Researcher: The target is a fibronectin type-III domain of human neuronal cell adhesion molecule. The site is a patch of loops and neighbouring strand residues, and the binder is an antibody Fv.

Target sequence: APSSLKIVNPTLDSLTLEWDPPSHPNGILTEYTLKYQPINSTHELGPLVDLKIPANKTRWTLKNLNFSTRYKFYFYAQTSAGSGSQITEEAVTTVDEA

Starting Fv: VH: EVQLVQSGAEVKKPGESLKISCKASGYSFTYNFIGWVRQMPGKGLEWMGIISPFNSGSRYSPSFQGQVTISADKSISTAYLQWSSLKASDTAMYYCARKIVGKPGYDYWGQGTLVTVSS VL: DIQMTQSPSSLSASVGDRVTITCQASQDIDDDLNWYQQKPGKAPKLLIYDADKLQTGVPSRFSGSGSGTDFTLTISSLQPEDIATYYCQQEYLSTPITFGQGTKVEIK

Structure prediction before any mutation:
């Protein structure tokens, strides 16, 4: 599994994720899987988005996100031997100060 | 099939109020944006603003902040553009357009609503 | 606000010609640049997103290139149905969306 997952530089329409690659990968790292979904104030989960990130990345910016919205993230590494352990995190896009 | 159907053409006088609509079908209205774009006669496209039906939040172009109100009604999958007091300079074609959360661009557009404001 | 400047404002070309339209941003916008086609009397249609990615259903004669401040839309072989006005549009992070002023393409 990646050893950490942090959210940096939130804006009104983007969230940037940073992580450290797995310290002891089982097999050759091939990619990462990132899933995310919005959460409303009553903790209902919206539609899940599933995307793949190249193995050589340790940072990724999600763009075109809903503003003032909490997202839940599910993140794990893929190797030649299968999927690693999952990390979960939450972050909030900022408000529009118009 | 995805559709955005706008309300019909309007002929108004300066000072009158107006609310035009954009009814969405064929996709999840609640979880995706609707934007509004103005096109004055013979002119280019101007982004007016965007609304998130999910949290009812809206964001406006600085040029349109305080000039119009963008709103949405999730229960009938409809977005609105509204003026409290029209001016002759509001004469234009107005488009609504869908933007999918997480994806770039406005991928489906309404047919447009022509608003004519003349004394 | 990020200003988008298109060149040329209009052009006339023959069927089969290669047509190139440029768009310049007033600051670096990475690849957050989209292209739209608006045929006379119709709503705009998304052609290209993220500078160089072709929207589904758009003919392969359309292509986009560029990053940073300078972007290009190319029609490799102009067809009669390509008579339209073309707009670039930026959506750089957290900035208000802006369009270029448009480029009108006509057939000679």
């Amino acid at each position: 599994a990646p050893s950490s997952l942090k959210i940096v530089n939130p804006t009104l329409d983007s969230l940037t994720l940073e992580w450290d690659p797995p310290s002891h990968p089982n097999g050759i790292l091939t990619e990462y899987t990132l899933k995310y979904q919005p959460i409303n104030s009553t903790h209902e989960l919206g539609p899940l988005v599933d995307l793949k990130i190249p193995a050589n990345k340790t940072r990724w910016t999600l763009k075109n996100l809903n503003f003032s919205t909490r997202y839940k993230f599910y993140f794990y590494a893929q190797t030649s031997a299968g999927s690693g352990s999952q990390i979960t995190e939450e972050a909030v896009t900022t408000v529009d100060e118009a | 099939e995805v559709q955005l159907v706008q309300s019909g053409a309007e002929v108004k006088k300066p000072g009158e109020s107006l609310k035009i609509s954009c009814k969405a079908s064929g996709y999840s209205f609640t979880y995706n944006f609707i934007g509004w774009v103005r096109q004055m006669p013979g002119k280019g496209l101007e982004w007016m603003g965007i609304i998130s039906p999910f949290n009812s939040g809206s964001r406006y172009s600085p040029s349109f902040q305080g000039q119009v109100t963008i709103s949405a009604d999730k229960s009938i999958s409809t977005a609105y553009l509204q003026w409290s007091s029209l001016k002759a300079s509001d004469t234009a074609m107005y488009y609504c357009a869908r933007k999918i959360v997480g994806k770039p661009g406005y991928d489906y557009w309404g047919q447009g609503t022509l608003v004519t404001v003349s004394s | 606000d990020i200003q988008m400047t298109q060149s040329p404002s209009s052009l006339s070309a023959s069927v089969g010609d290669r047509v190139t339209i440029t768009c310049q941003a007033s600051q670096d916008i990475d690849d957050d640049l989209n292209w739209y086609q608006q045929k006379p009397g119709k709503a705009p249609k998304l052609l290209i997103y993220d500078a160089d990615k072709l929207q589904t259903g758009v003919p392969s004669r359309f292509s986009g290139s560029g990053s940073g401040t300078d972007f290009t839309l190319t029609i490799s072989s102009l067809q009669p149905e390509d008579i339209a006005t073309y707009y670039c549009q930026q959506e750089y992070l957290s900035t208000p969306i802006t369009f270029g002023q448009g480029t009108k393409v006509e057939i000679k």

Modeller: Every structure and binding verdict here comes from prediction, not measurement. H: and L: mark the binder's heavy and light chains, and unprefixed residues are the target's. Numbering runs sequentially along each chain. Each round builds on the incumbent, the best design so far, and is judged against it.

Researcher: In CDR-H3, H:G102 makes a backbone-to-backbone hydrogen bond with N64. How does H:G102M change binding?

Modeller: It sharply erodes predicted binding and is dropped. No reliable pose emerges, so I can only infer that this spot needs glycine's small size or backbone freedom.

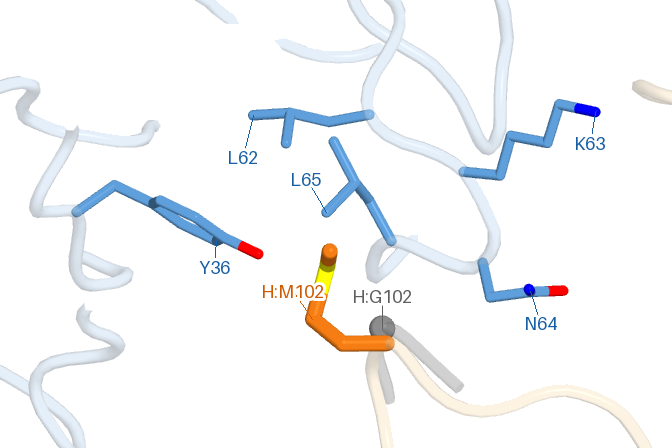
H:G102M is shown with the old residue gray, the new one orange, and target residues Y36 and L62 through L65 blue. The close-ups each come from a single predicted structure, whose polar contacts are dashed; the text counts only contacts that most of the models share.

Researcher: H:G57 in CDR-H2 only grazes F67. Is H:G57I a gain, a loss or neutral?

Modeller: A predicted gain, making it the incumbent. Isoleucine rests against F67, probably burying more of that hydrophobic ring.

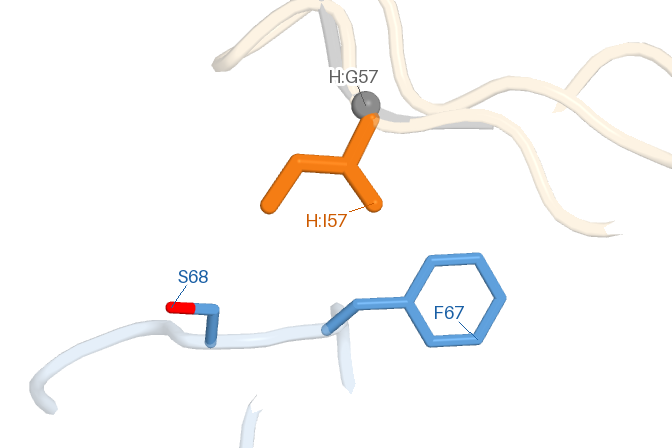
H:G57I is shown with F67 and S68.

Researcher: H:K103 brushes N64. Should H:K103E keep, gain or lose binding?

Modeller: It is expected to keep it, and the incumbent stands. Glutamate hydrogen-bonds to N64 through its backbone, which suggests the side chain's charge matters little.

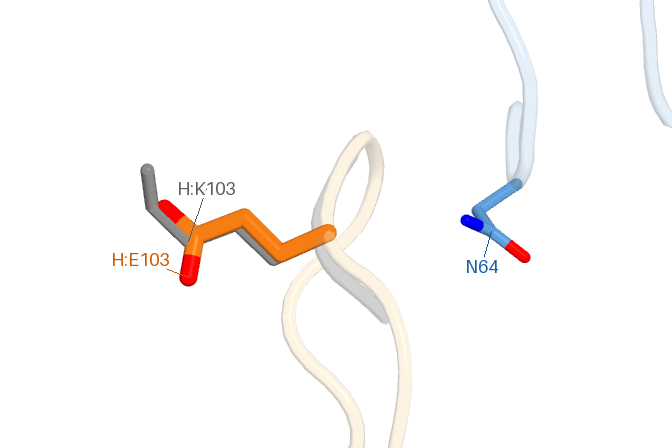
H:K103E is shown with N64.

Researcher: L:D30 in CDR-L1 has no stable contact. What does L:D30E do?

Modeller: It leaves predicted binding as is and isn't adopted. The longer side chain forms a salt bridge with K63, perhaps worth no more than the cost of shedding water.

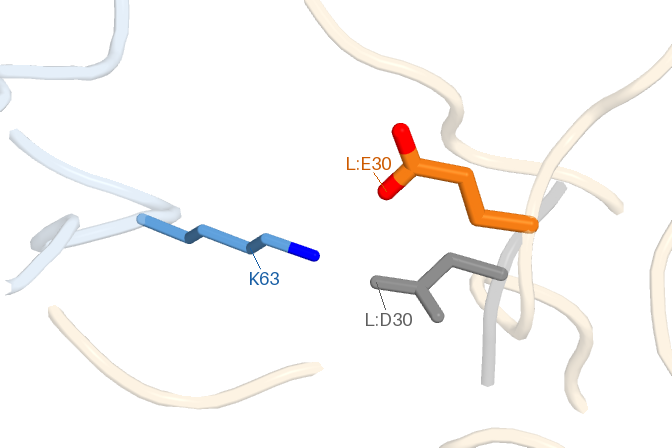
L:D30E is shown with K63.

Researcher: H:I50 lies against F67, and L:S94 in CDR-L3 against L12 and E97. How would you label H:I50F+L:S94G?

Modeller: A computed loss, so neither stays. H:F50 no longer holds F67, while L:G94 trades its packing for a backbone hydrogen bond to D13. Lost packing may explain it, but either mutation could be responsible.

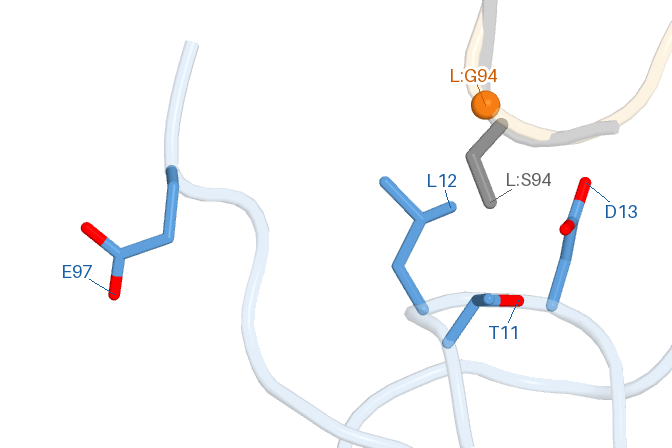
L:S94G is shown with T11, L12, D13 and E97.

Researcher: H:P104 makes glancing contact with N64. What is expected of H:P104M?

Modeller: It is expected to lose binding, so proline stays. Methionine touches N64 just as lightly, leaving the contacts no help as an explanation. Proline may brace CDR-H3.

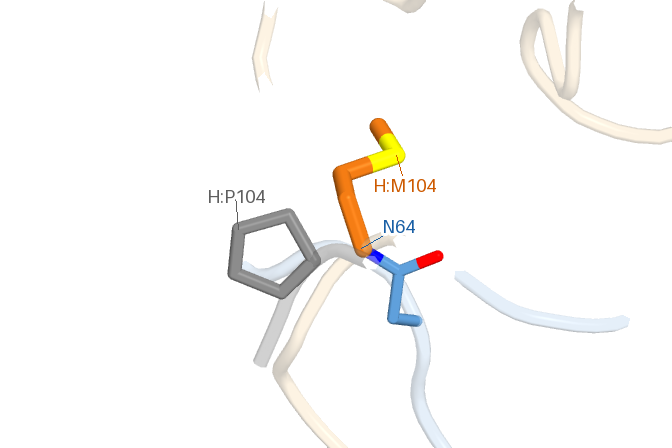
H:P104M is shown with N64.

Researcher: H:I57 sits against F67. How does H:I57N affect binding?

Modeller: It weakens modelled binding, and isoleucine remains. Asparagine still meets F67, though H:Y31 loses contact with P38. With both glycine and asparagine behind isoleucine, a hydrophobic partner seems to suit the ring.

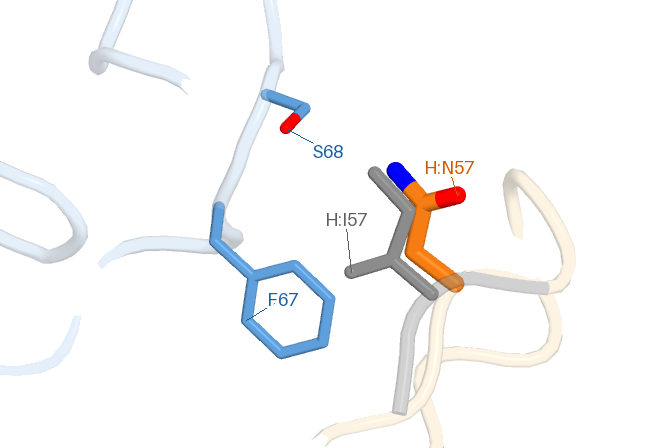
H:I57N is shown with F67 and S68.

Researcher: H:S52 in CDR-H2 hydrogen-bonds to N66, while L:I97 in CDR-L3 has no lasting contact. Gain, loss or neutral for H:S52D+L:I97W?

Modeller: A predicted gain, and both join the incumbent. H:D52 keeps the N66 bond, packs against that residue and bonds to the F67 backbone, while L:W97 leans on F67. H:F54 picks up I39, N40 and L45 but gives up T69, and H:Y31 and H:F33 lose P38 and L65 respectively. Aspartate is a good acceptor for a backbone NH and tryptophan offers a broad surface, so either or both could contribute.

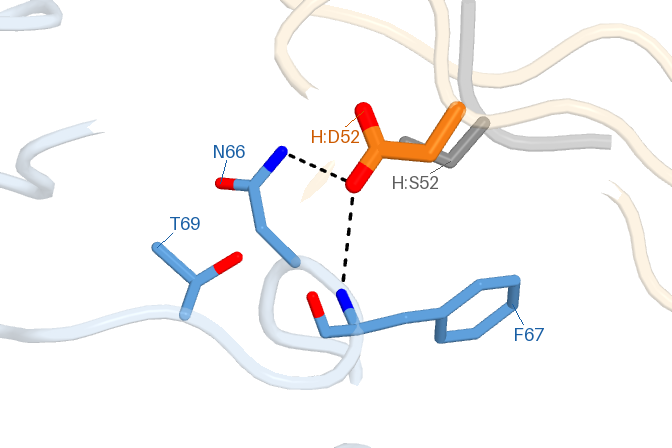
H:S52D is shown with N66, F67 and T69.

Researcher: H:G102 still has its backbone bond to N64. Would H:G102E keep, gain or lose binding?

Modeller: It is predicted to lose binding and is set aside. Glutamate retains that bond, hydrogen-bonds to Y36 and touches L65, but H:V101 loses L65 and N66. Making room for a side chain may unsettle the loop.

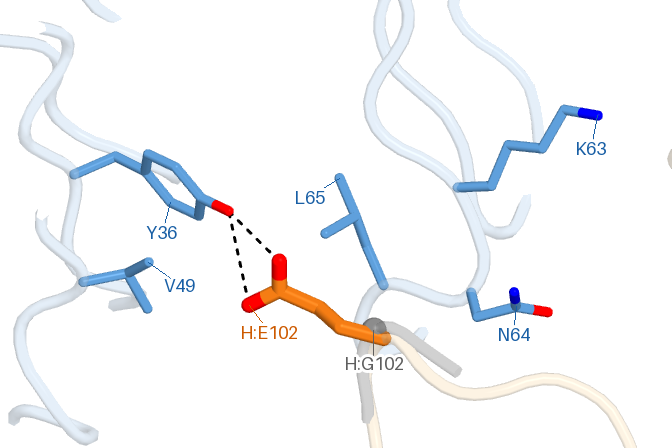
H:G102E is shown with Y36, V49, K63, N64 and L65.

Researcher: H:K103 still only skims N64. What does H:K103E do in this incumbent?

Modeller: Computed binding is again about the same, so lysine stays. Glutamate also just skims N64, consistent with a peripheral position.

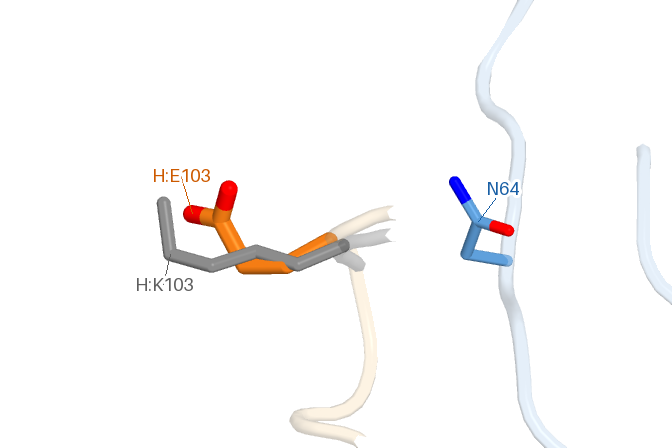
H:K103E is shown beside N64.

Researcher: H:F54 in CDR-H2 nestles against P38, I39, N40, L45 and G46, with a backbone hydrogen bond to N40. Which label fits H:F54G?

Modeller: A large predicted loss, so it is discarded. Glycine holds none of those contacts, H:N55 loses its bond to T69, and H:R59 leaves F67. The ring probably anchors the surrounding loop.

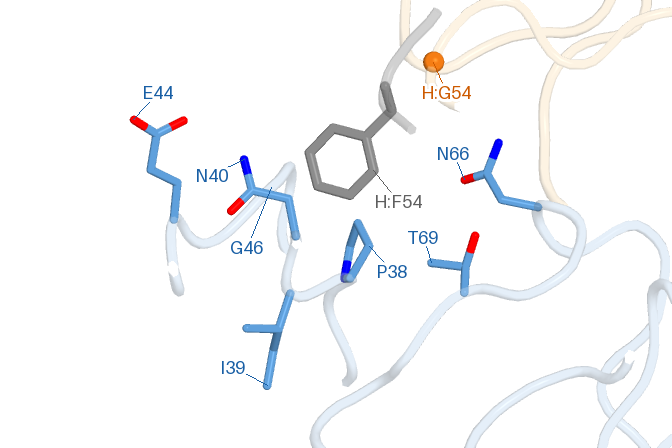
H:F54G is shown with P38, I39, N40, E44, G46, N66 and T69.

Researcher: Back at H:G102, with its N64 backbone bond, what is the outlook for H:G102W?

Modeller: It is expected to lose binding heavily, and glycine stays. The bond survives and tryptophan reaches P47 and V49, so the contacts alone don't explain the drop. Methionine, glutamate and tryptophan all fare worse, suggesting that a large side chain strains this loop.

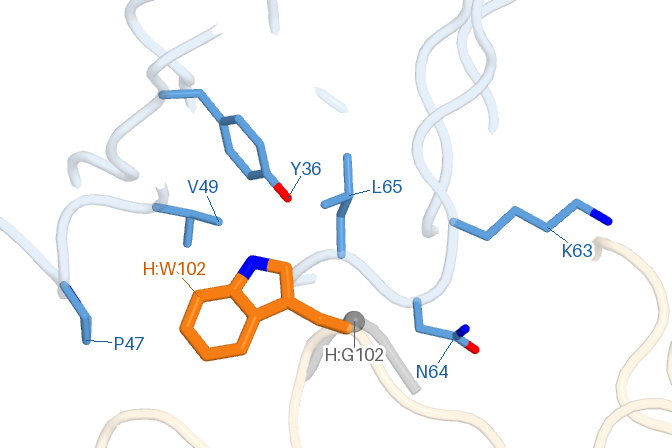
H:G102W is shown with Y36, P47, V49 and K63 through L65.

Researcher: H:Y31 in CDR-H1 covers G46 and P47, and H:K103 grazes N64. How does H:Y31D+H:K103E change binding?

Modeller: It erodes predicted binding, so neither is kept. H:D31 holds only P47 and H:E103 still grazes N64. New contacts at H:F54 and L:D30 don't compensate. Since H:K103E alone is neutral in this incumbent, the likely cause is replacing an aromatic ring with a small charge beside a glycine-proline surface.

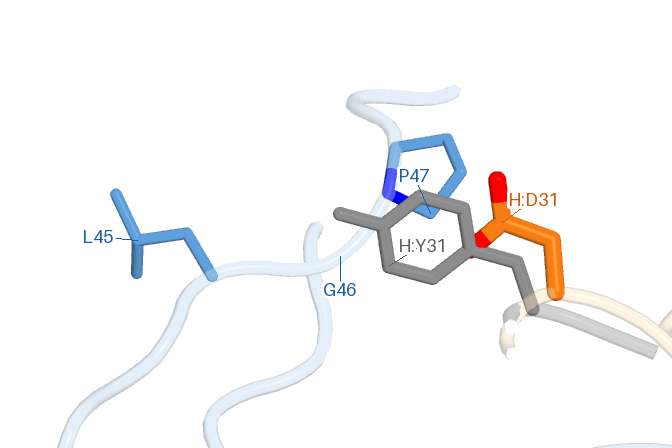
H:Y31D is shown with L45, G46 and P47.

Researcher: L:D32 forms a salt bridge with K63. Is L:D32S a gain, a loss or neutral?

Modeller: Neutral in the prediction, and the incumbent stands. Serine makes no stable contact, and H:V101 slips off L65. As with L:D30E, pairing a charge with K63 appears to be worth little.

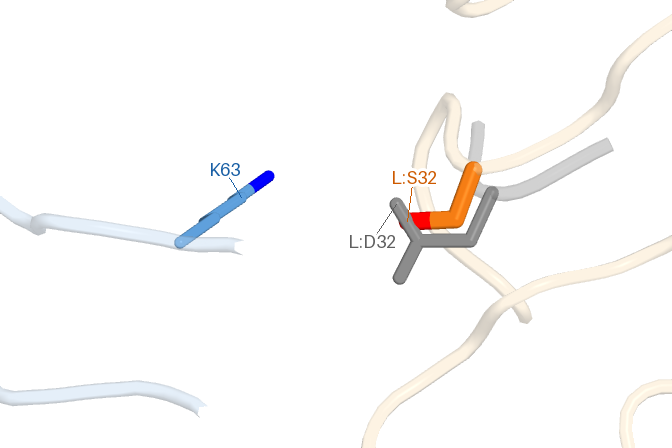
L:D32S is shown with K63.

Researcher: H:P53 has no persistent contact with the target. Should H:P53L keep, gain or lose binding?

Modeller: It is expected to gain binding and becomes the incumbent. Leucine doesn't engage the target either, but H:F54 adds N66 and T69, and the H:Y31 backbone bonds to N66 as H:V101 leaves it. The effect looks indirect, perhaps because CDR-H2 settles better without proline.

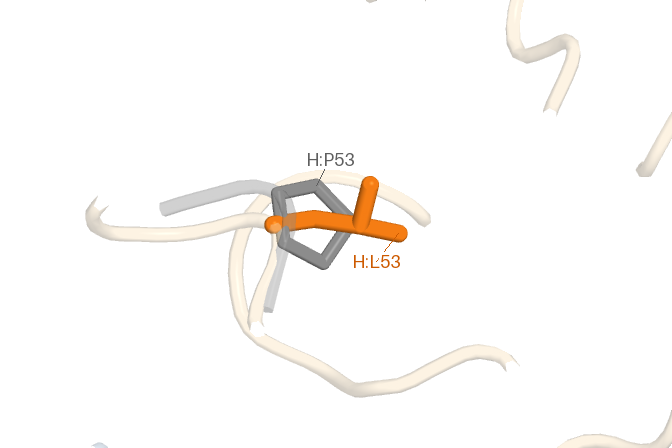
H:P53L is shown with no target residue near enough to draw.

Researcher: H:D52 touches N66 and F67, hydrogen-bonding to the former and to the latter's backbone. What does H:D52N do?

Modeller: It greatly weakens predicted binding, so aspartate stays. There is no trustworthy pose to inspect. Asparagine is nearly the same size, which suggests that the charge or the pair of acceptor oxygens matters.

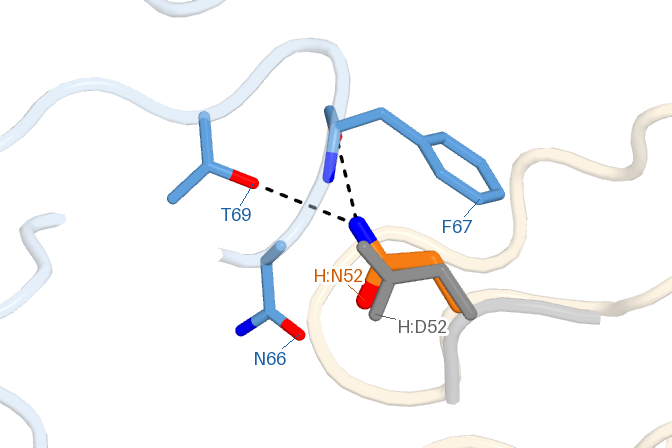
H:D52N is shown with N66, F67 and T69.

Researcher: From that same aspartate, bonded to N66 and F67, how would you label H:D52K?

Modeller: A large computed loss, and it is rejected. Lysine finds no steady partner and the binder shifts. H:F33 moves from N66 and F67 to N64, H:I50 loses F67, and H:S28 and H:Y31 pick up P47 and P38 respectively. Like asparagine, lysine lacks the carboxylate that seems to fit here.

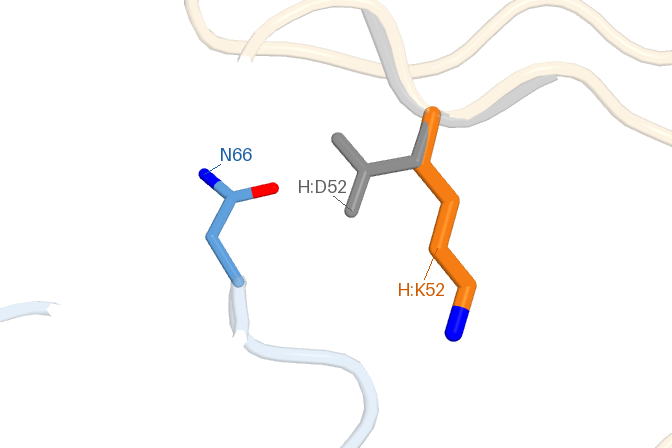
H:D52K is shown with N66, with the old binder overlaid on the new pose.

Researcher: H:F54 now touches P38 through N40, E44 through G46, N66 and T69. What is expected of H:F54E?

Modeller: It is expected to lose binding, so phenylalanine stays. Glutamate keeps only N66, and H:N55 loses N40 and its bond to the S41 backbone. Apparently neither glycine nor a flexible, charged side chain can replace the broad ring.

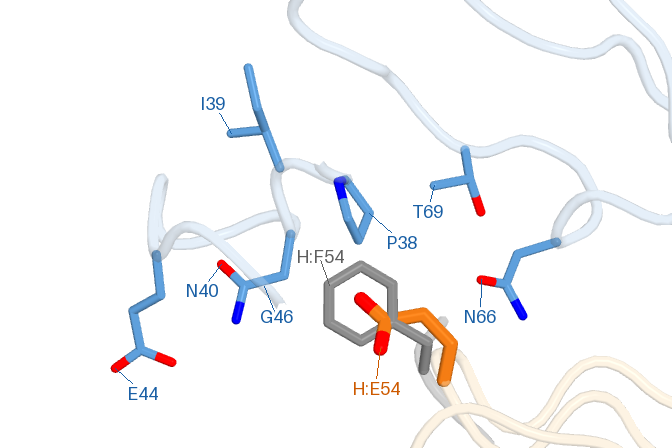
H:F54E is shown with P38, I39, N40, E44, G46, N66 and T69.

Researcher: Which design is best overall?

Modeller: It is H:S52D+H:P53L+H:G57I+L:I97W, predicted to bind far better than the start, with a confidently modelled interface.

Final Fv: VH: EVQLVQSGAEVKKPGESLKISCKASGYSFTYNFIGWVRQMPGKGLEWMGIIDLFNSISRYSPSFQGQVTISADKSISTAYLQWSSLKASDTAMYYCARKIVGKPGYDYWGQGTLVTVSS VL: DIQMTQSPSSLSASVGDRVTITCQASQDIDDDLNWYQQKPGKAPKLLIYDADKLQTGVPSRFSGSGSGTDFTLTISSLQPEDIATYYCQQEYLSTPWTFGQGTKVEIK

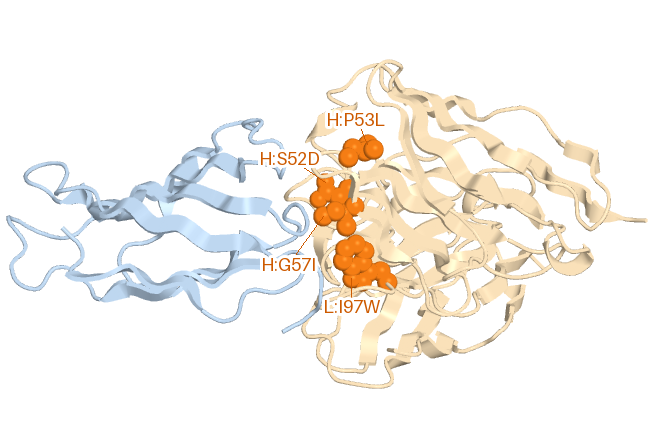
The final complex is shown with the target pale blue, the binder pale orange, and side chains that differ from the start as orange spheres.

Researcher: What does this target want from a binder?

Modeller: The predictions favor an interface centred on N66 and F67. Aspartate at H:52 supplies hydrogen bonds, while hydrophobic H:I57 surrounds F67 along with H:F33, H:I50 and L:W97, though those three are never tested alone. They also favor an aromatic ring at H:54 against the stretch from P38 to G46, probably another at H:31 over G46 and P47, leucine over proline at H:53, and H:G102 and H:P104 beside N64.

They disfavor large side chains at H:102, asparagine or lysine at H:52, and tiny or polar replacements at H:54 and H:57. Reversing the charge at H:103, or adding or removing a salt bridge to K63, makes little predicted difference.